The target is a response regulatory domain-containing protein from Methanosarcinales, numbered straight along the chain shown: MTRHILIADDEPDIRELMAMFIGACDDDIETHIAENGEIAFEMYRQLAEGGARPDVVIMDLRMPVMDGIEATEKIIGDCPDAKVYVVTAYSDPGLIEEAMNAGAEDVVNKTTGFGEIAEMVRCALES
The binder is a nanobody, also numbered straight along its chain, and it starts as: QVQLVESGGGLVQAGGSLRLSCAASRRSDGLVSMAWFRQAPGKEREFVAKIGMYGGRTTYGDSVKGRFTISRDNAEYLVYLQMDSLKPEDTAVYYCAALYVEYSPGSPRLLTYWGQGTQVTVSS

Predicted structure:
């Protein structure tokens, strides 16, 4: 059964690396890429309507056009069961609370490692 | 291993302008983005602005949007923060930060570097 992971990050190198590490977890994982929060939200809706609702969303915090907090709010507003993990490269305790209030499952620092992020996704898929 | 050097801080009157600079000691190889943060006394560090090295995409904190502009030199190792319409609440130490991808055999990683900060004081 194909599992769908939506990755939103405004940095191309980071998107590519995340998709590579997450996709390597299992042949049955399909990754979907968004470059900002607005595209991430629209893609979530389109995938959900098409029967490929993302099982996990990896949402960068600081993106142009629409940031990760606003995007998380919109996704959760449409689908309260969505699993959204907000990721950031810079620690910001105030925004961590905002992300959790928006409905994120957790907030994770990207510098912990791409393998660590992939492991988090694998665990989330098994729950 | 990367040093970030901020400059351009100082004392300025409310309504005035200041331009901060940040220079990275290493070439832009692996440089993903650069950002400015600030910290006022007794407060937590606050995001100000970010610029991506690919395509120059910018992001701003809500409190500075429309007043501050982040930009970069074409050499890609210098980043500027133009601060206009300054308010006393903009008084803080401003920190430059840089995010690098460091490749090593089989395990690329992200590293964040911080400058020592530059003081900006806005008098009423």
């Amino acid at each position: 059964m194909t599992r769908h992971i939506l990755i939103a990050d405004d940095e191309p190198d980071i998107r590519e690396l995340m998709a590579m590490f997450i996709g390597a977890c299992d042949d049955d994982i399909e990754t979907h890429i968004a470059e900002n929060g607005e595209i991430a939200f629209e893609m979530y809706r389109q995938l959900a309507e098409g029967g490929a609702r993302p099982d996990v969303v990896i949402m960068d915090l600081r993106m142009p056009v629409m940031d990760g907090i606003e995007a998380t709010e919109k996704i959760i507003g449409d689908c309260p069961d969505a699993k959204v993990y907000v990721v950031t490269a810079y620690s910001d305790p105030g925004l961590i609370e905002e992300a959790m209030n928006a409905g994120a499952e957790d907030v994770v620092n990207k510098t912990t490692g791409f393998g660590e992020i992939a492991e988090m996704v694998r665990c989330a898929l098994e729950s | 291993q990367v040093q970030l050097v901020e400059s351009g801080g100082g004392l300025v009157q409310a309504g005035g302008s200041l331009r901060l600079s940040c220079a990275a000691s290493r070439r832009s190889d692996g440089l993903v983005s650069m950002a400015w943060f600030r910290q006022a006394p007794g407060k937590e560090r606050e995001f100000v602005a970010k610029i991506g090295m690919y395509g120059g995409r910018t992001t701003y904190g809500d409190s500075v949007k429309g007043r501050f502009t982040i930009s970069r030199d074409n050499a890609e190792y210098l980043v500027y923060l133009q601060m206009d319409s300054l308010k006393p609440e903009d008084t803080a130490v401003y920190y430059c930060a840089a995010l690098y991808v460091e490749y090593s055999p089989g395990s690329p990683r992200l590293l964040t570097y911080w400058g020592q900060g530059t003081q900006v004081t806005v008098s009423s």
Everything that follows is computed, not measured: the structures are model-generated, and the binding effects are predictions scored from those modelled interfaces.

Round one has two swaps in the binder, G52->I in CDR2 and S107->R in CDR3. In the starting design, our first reference, G52 only grazes the target's E11, and S107 has no lasting contact with the target. There is reason to expect that the pair makes binding to the target weaker, so the reference stays as it is. In the model, I52 reaches both D10 and E11, while R107 still touches nothing steadily. A likely reason is that a greasy isoleucine gains little from lying against two acids.

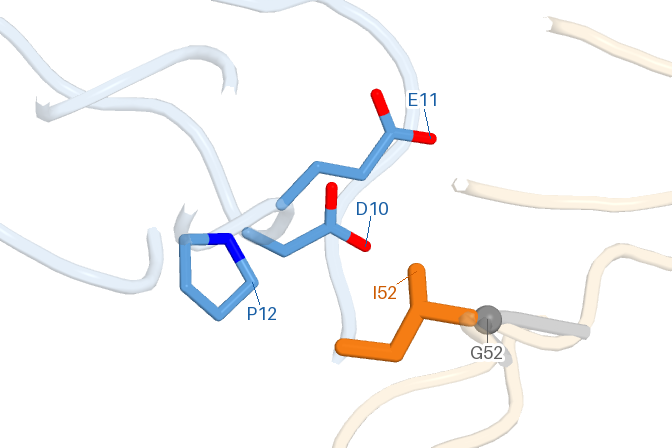
Close-up of G52->I, with the old side chain gray, the new one orange, and the target's D10, E11 and P12 blue. Dashes in these pictures mark polar contacts in a single prediction; only those that persist from model to model count as bonds in the text.

Round two brings four swaps: G30->F in CDR1, G52->Y in CDR2, and E102->L and P105->G in CDR3. G52 is the one with the light touch on E11; the other three have no steady contact with the target. It seems that this set, when placed in the reference, is strongly unfavorable to predicted binding, and it is dropped. The model doesn't settle on a trustworthy interface, so there are no new contacts to read. Bulk replacing glycine at 30 and 52 may be part of the trouble, but the four can't be separated.

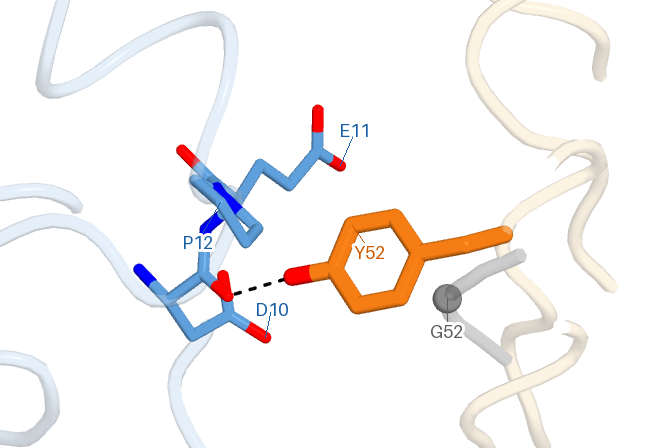
Close-up of G52->Y, with the target's D10, E11 and P12 drawn.

Round three changes K50->M and R57->F in CDR2, and Y103->I and T112->V in CDR3. These residues have more to lose. K50 forms a salt bridge with the target's D10 and hydrogen-bonds to the backbone of R62. R57 lies on P64, Y103 brushes L17, and T112 hydrogen-bonds to the backbone of A89 while resting on Y90. Under these four swaps, predicted binding to the target is much worse, and the reference holds. Again no reliable interface emerges. One plausible factor is charge: methionine can't form the salt bridge that K50 makes with D10.

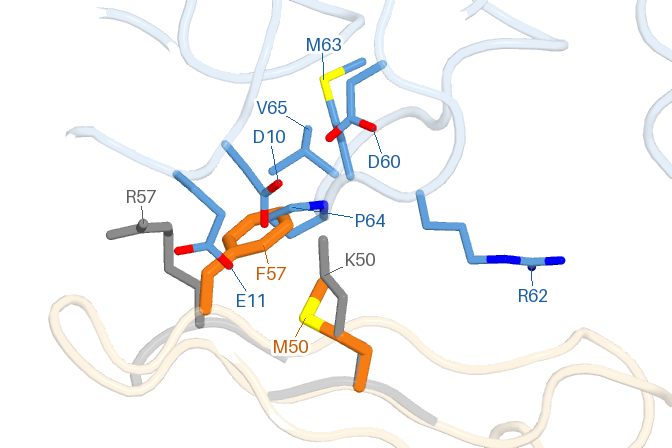
Close-up of K50->M and R57->F laid onto the earlier design's pose, with the target's D10, E11, D60, R62, M63, P64 and V65 drawn.

Round four combines S33->A in CDR1, R57->K in CDR2, and E102->D and T112->E in CDR3. In the reference, S33 hydrogen-bonds to the target's Y90, R57 sits on P64, E102 is free of the target, and T112 holds the A89 backbone and rests on Y90. There is reason to expect that the set makes binding weaker, and it isn't kept. A33 merely skims E11 and Y90. K57 finds a salt bridge with the target's E35, D102 stays free, and E112 now leans on T111. The loss of polar contacts at 33 and 112 may outweigh the new salt bridge.

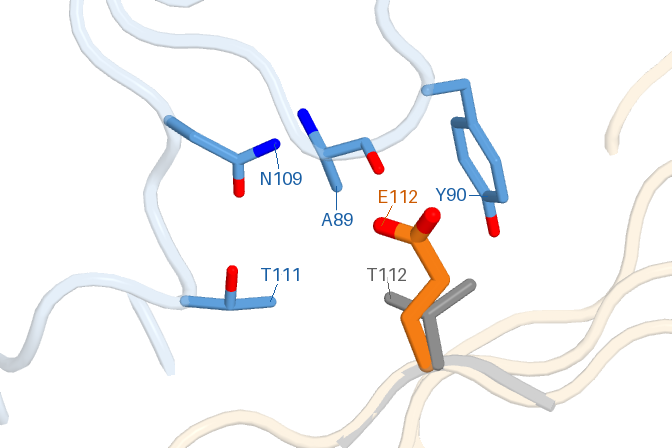
Close-up of T112->E, with the target's A89, Y90, N109 and T111 drawn.

Round five is all CDR3: S107->R, R109->K, L110->V and T112->E. The reference has no steady contact from S107 or R109. L110 fills a patch made by the target's I14, K110, T111 and F114, and T112 does its job at A89 and Y90. It seems that these four, when placed in the reference, are favorable to predicted binding. All four are carried forward, giving a new reference. E112 now hydrogen-bonds to the backbone of Y90 and also lies on that ring, unlike in the previous round. V110 keeps its patch except for I14, K109 grazes F114, and R107 remains free. The firmer hold on Y90 may help, though no single swap can take the credit.

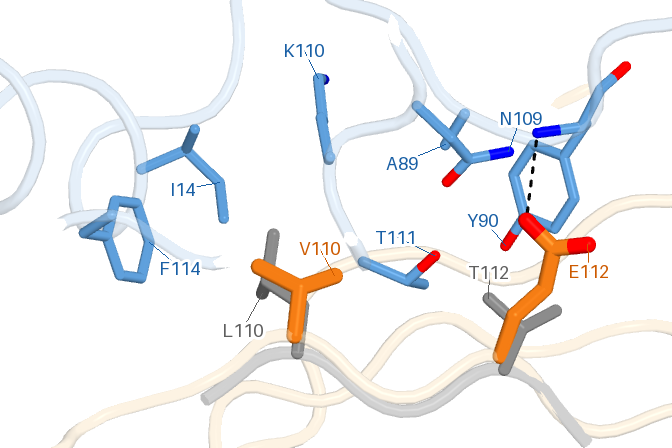
Close-up of L110->V and T112->E, with the target's I14, A89, Y90, N109, K110, T111 and F114 drawn.

Round six touches two of those same positions: V110->L and E112->R. V110 sits against the target's K110, T111 and F114, and E112 holds Y90. Under this pair, predicted binding is much worse, and the reference stands. The modelled interface is no longer dependable, so we can't follow the new side chains. Reversing the charge at 112 is a reasonable suspect, but leucine came in at the same time.

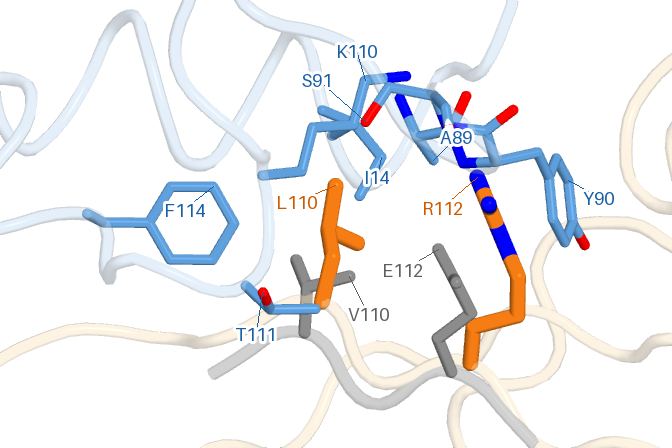
Close-up of V110->L and E112->R laid onto the earlier design's pose, with the target's I14, A89, Y90, S91, K110, T111 and F114 drawn.

Round seven pairs R57->Y in CDR2 with P108->W in CDR3. By now R57 hydrogen-bonds to the backbone of the target's D10 and rests on P64, although it lies near the like-charged R15. P108 nestles against L17, F21 and F114. There is reason to expect that the two swaps make binding a good deal weaker, and neither is kept. Y57 retains P64 but not the D10 bond. W108 still meets the same three hydrophobic residues, while the binder's Y103 loses its packing on L17. Tryptophan's size may disturb its surroundings, but the lost bond at 57 could matter as much.

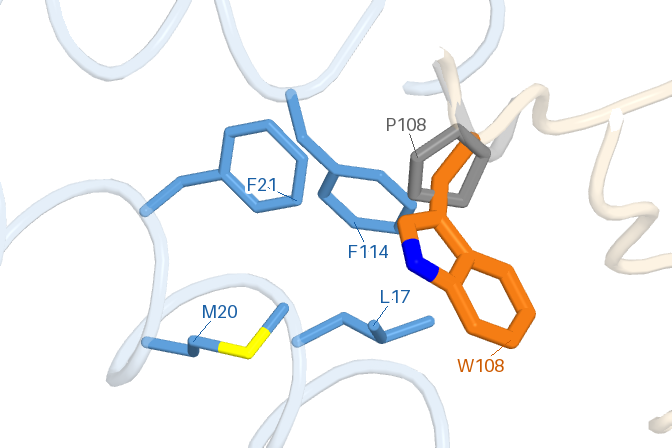
Close-up of P108->W, with the target's L17, M20, F21 and F114 drawn.

Round eight has T58->I in CDR2 and Y103->R in CDR3. T58 just skims the target's P64. Y103 hydrogen-bonds to D13 and packs on L17. It seems that this pair, when placed in the reference, is favorable to predicted binding, and both swaps are carried forward. R103 forms salt bridges with D13 and E16 and still covers L17, while I58 does no more than T58 did. A positive side chain between two acids is the natural explanation, though the pair was only tested together.

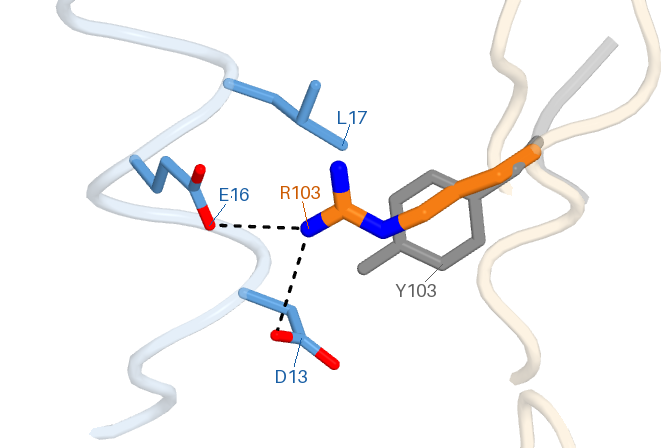
Close-up of Y103->R, with the target's D13, E16 and L17 drawn.

Round nine brings back G52->I, this time with P108->L. In the new reference G52 still has only its slight contact with E11, and P108 packs on the target's L17 and F21. Under these swaps, predicted binding is much worse, and the reference is unchanged. I52 lies on D10 and E11 as before, and L108 trades L17 for F114. Elsewhere, R57 loses its contacts with D10, and R103 loses its salt bridge with E16. Those lost polar contacts with acidic residues may account for much of the drop.

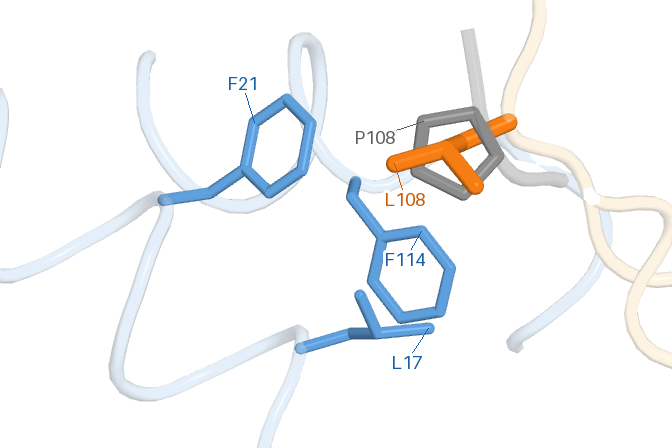
Close-up of P108->L, with the target's L17, F21 and F114 drawn.

Round ten takes V32->S in CDR1 and P108->G in CDR3. V32 packs on the target's E11, and P108 on L17 and F21. There is reason to expect that the pair makes binding neither stronger nor weaker, so the reference is retained. The pose itself is different, however. S32 hydrogen-bonds to E16, and G108 pairs backbone to backbone with the target's I33. With the binder sitting differently, this near tie says little about either position in the original pose.

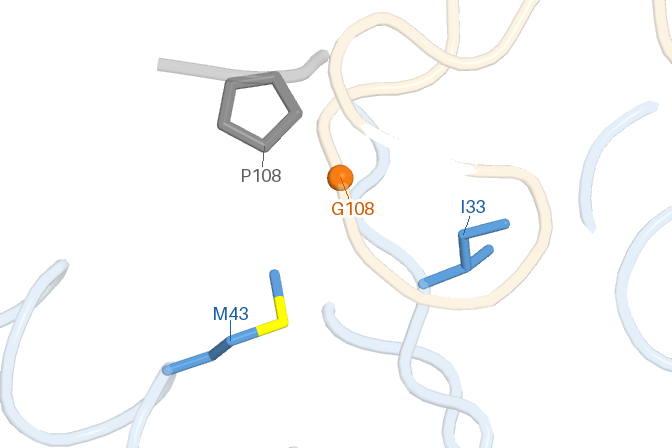
Close-up of P108->G, with the old binder laid onto the new pose and the target's I33 and M43 drawn.

Round eleven has V32->I in CDR1, G52->Y and R57->K in CDR2, and V110->L in CDR3. V32 lies on E11, which G52 lightly touches. R57 bonds to the D10 backbone, packs on D10 and forms a salt bridge with E35. V110 covers the target's K110, T111 and F114. It seems that this set, when placed in the reference, is highly unfavorable to predicted binding, and it goes no further. No convincing interface is modelled. Tyrosine's bulk at 52 is one possible cause among four.

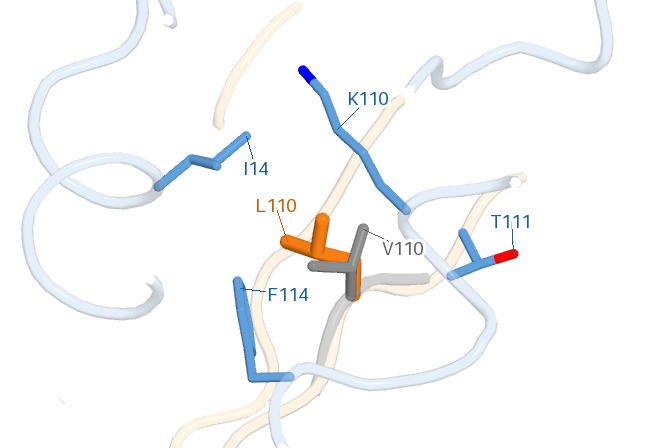
Close-up of V110->L, with the target's I14, K110, T111 and F114 drawn.

Round twelve swaps G30->L in CDR1 and L99->R in CDR3. G30 is clear of the target. L99 packs on A89 and Y90, and its backbone hydrogen-bonds to Y90. Under this pair, predicted binding is much worse, and the reference remains. The model offers no pose we can rely on. Putting a charge where leucine had packed on alanine and tyrosine is a likely cost, with L30 as an unresolved second factor.

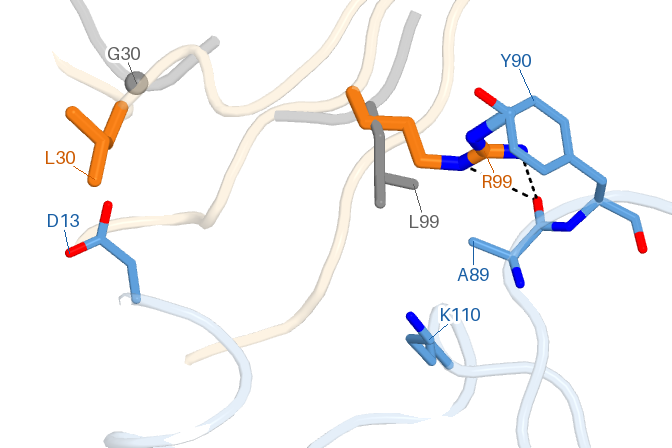
Close-up of L99->R and G30->L, with the target's D13, A89, Y90 and K110 drawn.

Round thirteen has I58->T in CDR2, with E102->V, R103->Y and V110->L in CDR3. I58 skims P64, E102 is free, R103 bridges D13 and E16 while packing on L17, and V110 covers K110, T111 and F114. There is reason to expect that the set makes binding weaker, and the reference holds. Y103 keeps only a faint touch on L17, and R57 no longer packs on D10. L110 does regain I14, but that evidently isn't enough in the prediction. The missing salt bridges at 103 are the likeliest loss.

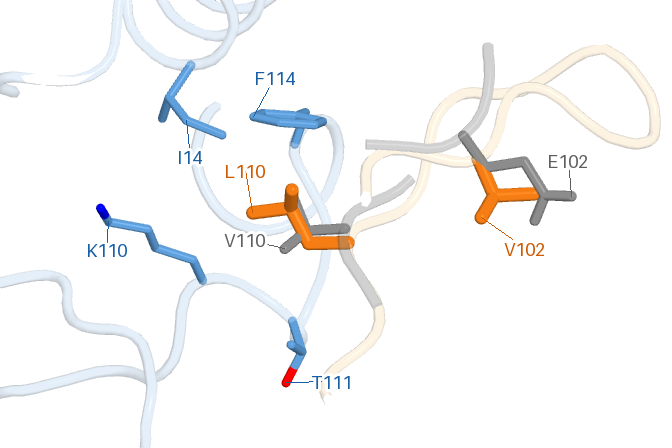
Close-up of V110->L and E102->V, with the target's I14, K110, T111 and F114 drawn.

Round fourteen places V32->I and S33->I in CDR1, and L99->Q and R103->I in CDR3. V32 packs on E11. S33 hydrogen-bonds to Y90 through both side chain and backbone, L99 covers A89 and Y90, and R103 holds D13 and E16. It seems that these four, when placed in the reference, are very unfavorable to predicted binding, and none is kept. The interface can't be modelled with confidence. Isoleucine can't replace the charge at 103 or the side-chain hydrogen bond at 33, which may be part of the reason.

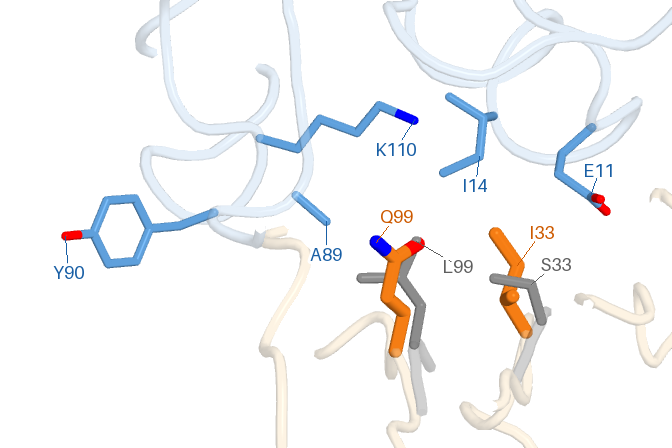
Close-up of S33->I and L99->Q, with the target's E11, I14, A89, Y90 and K110 drawn.

Round fifteen stays in CDR1, with G30->N and S33->E. G30 is free of the target, and S33 has its hydrogen bonds to Y90. Under this pair, predicted binding to the target is better, and both swaps are carried forward. N30 still makes no steady contact. E33 hydrogen-bonds to Y90 and packs on it, but it also sits near D10, another negative charge. The added packing on Y90 may outweigh that repulsion, though the contacts don't settle the matter.

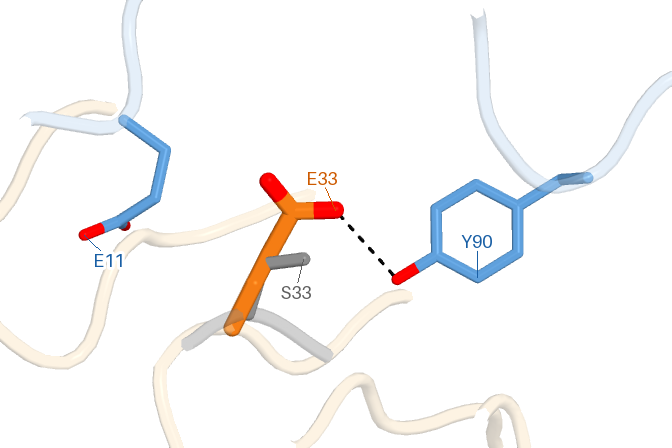
Close-up of S33->E, with the target's E11 and Y90 drawn.

Round sixteen has G56->D and I58->T in CDR2, and P108->L and V110->L in CDR3. G56 is free and I58 skims P64. P108 packs on L17, F21 and F114, while V110 packs on I14, K110, T111 and F114. There is reason to expect that the set makes binding weaker, and the reference stays. L108 and L110 both lose F114, and R57 comes off D10, although K50 gains a salt bridge with the target's D60. Poorer packing around F114 is a fair guess at the reason.

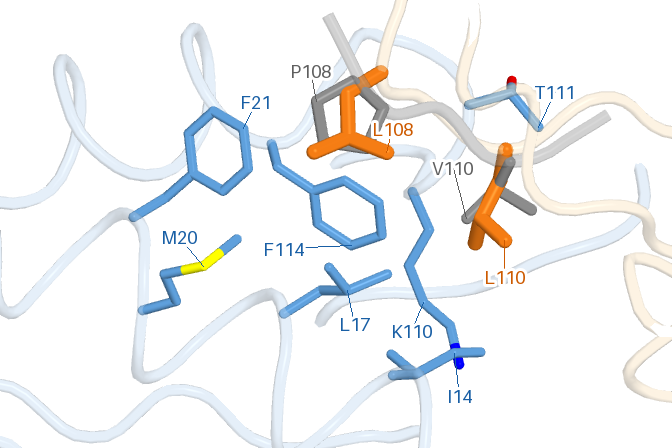
Close-up of V110->L and P108->L, with the target's I14, L17, M20, F21, K110, T111 and F114 drawn.

That was the last round. The overall best is the design from round fifteen, predicted to bind far better than the starting one: QVQLVESGGGLVQAGGSLRLSCAASRRSDNLVEMAWFRQAPGKEREFVAKIGMYGGRITYGDSVKGRFTISRDNAEYLVYLQMDSLKPEDTAVYYCAALYVERSPGRPKVLEYWGQGTQVTVSS

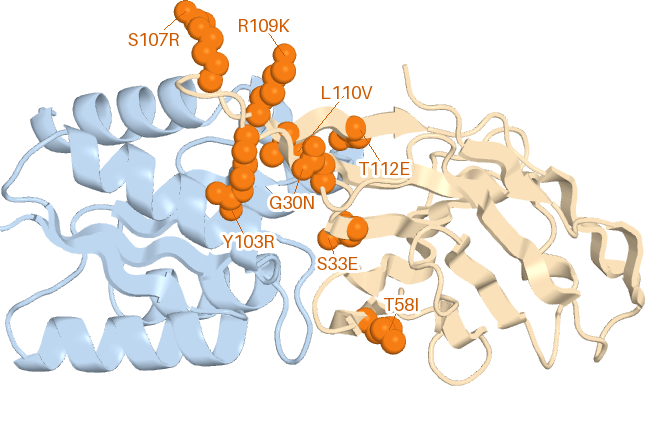
The whole final complex, with the target pale blue, the binder pale orange, and the side chains that differ from the start shown as orange spheres.

So what does this target want from a binder? First, the predictions favor positive side chains facing its acids: K50 at D10, R57 at the D10 backbone, and R103 between D13 and E16. Every set that replaced one of these three scored worse, apart from the tyrosine-to-arginine change that created R103.

Second, they favor a close fit around Y90. L99 suits A89 and Y90, and both sets that put a polar or charged residue there fared much worse. E33 and E112 both hydrogen-bond and pack at Y90 in the best design. Glutamate at 112 appeared in one losing set and one winning set, though, so its value seems to depend on its company.

Third, they favor compact hydrophobic residues at 108 and 110, against L17, F21 and F114 and against I14, K110, T111 and F114. Tryptophan and leucine at 108 came with losses, and glycine came with a changed pose. Every return to leucine at 110 also sat in a losing set, though never alone, and its contacts don't fully explain why.

What to avoid, on these predictions, is bulk at position 52, where isoleucine and tyrosine lost every time, and the loss of positive charge at 50, 57 or 103. Most swaps traveled in groups, so these are well-founded leanings, and testing them one at a time would be the way to firm them up.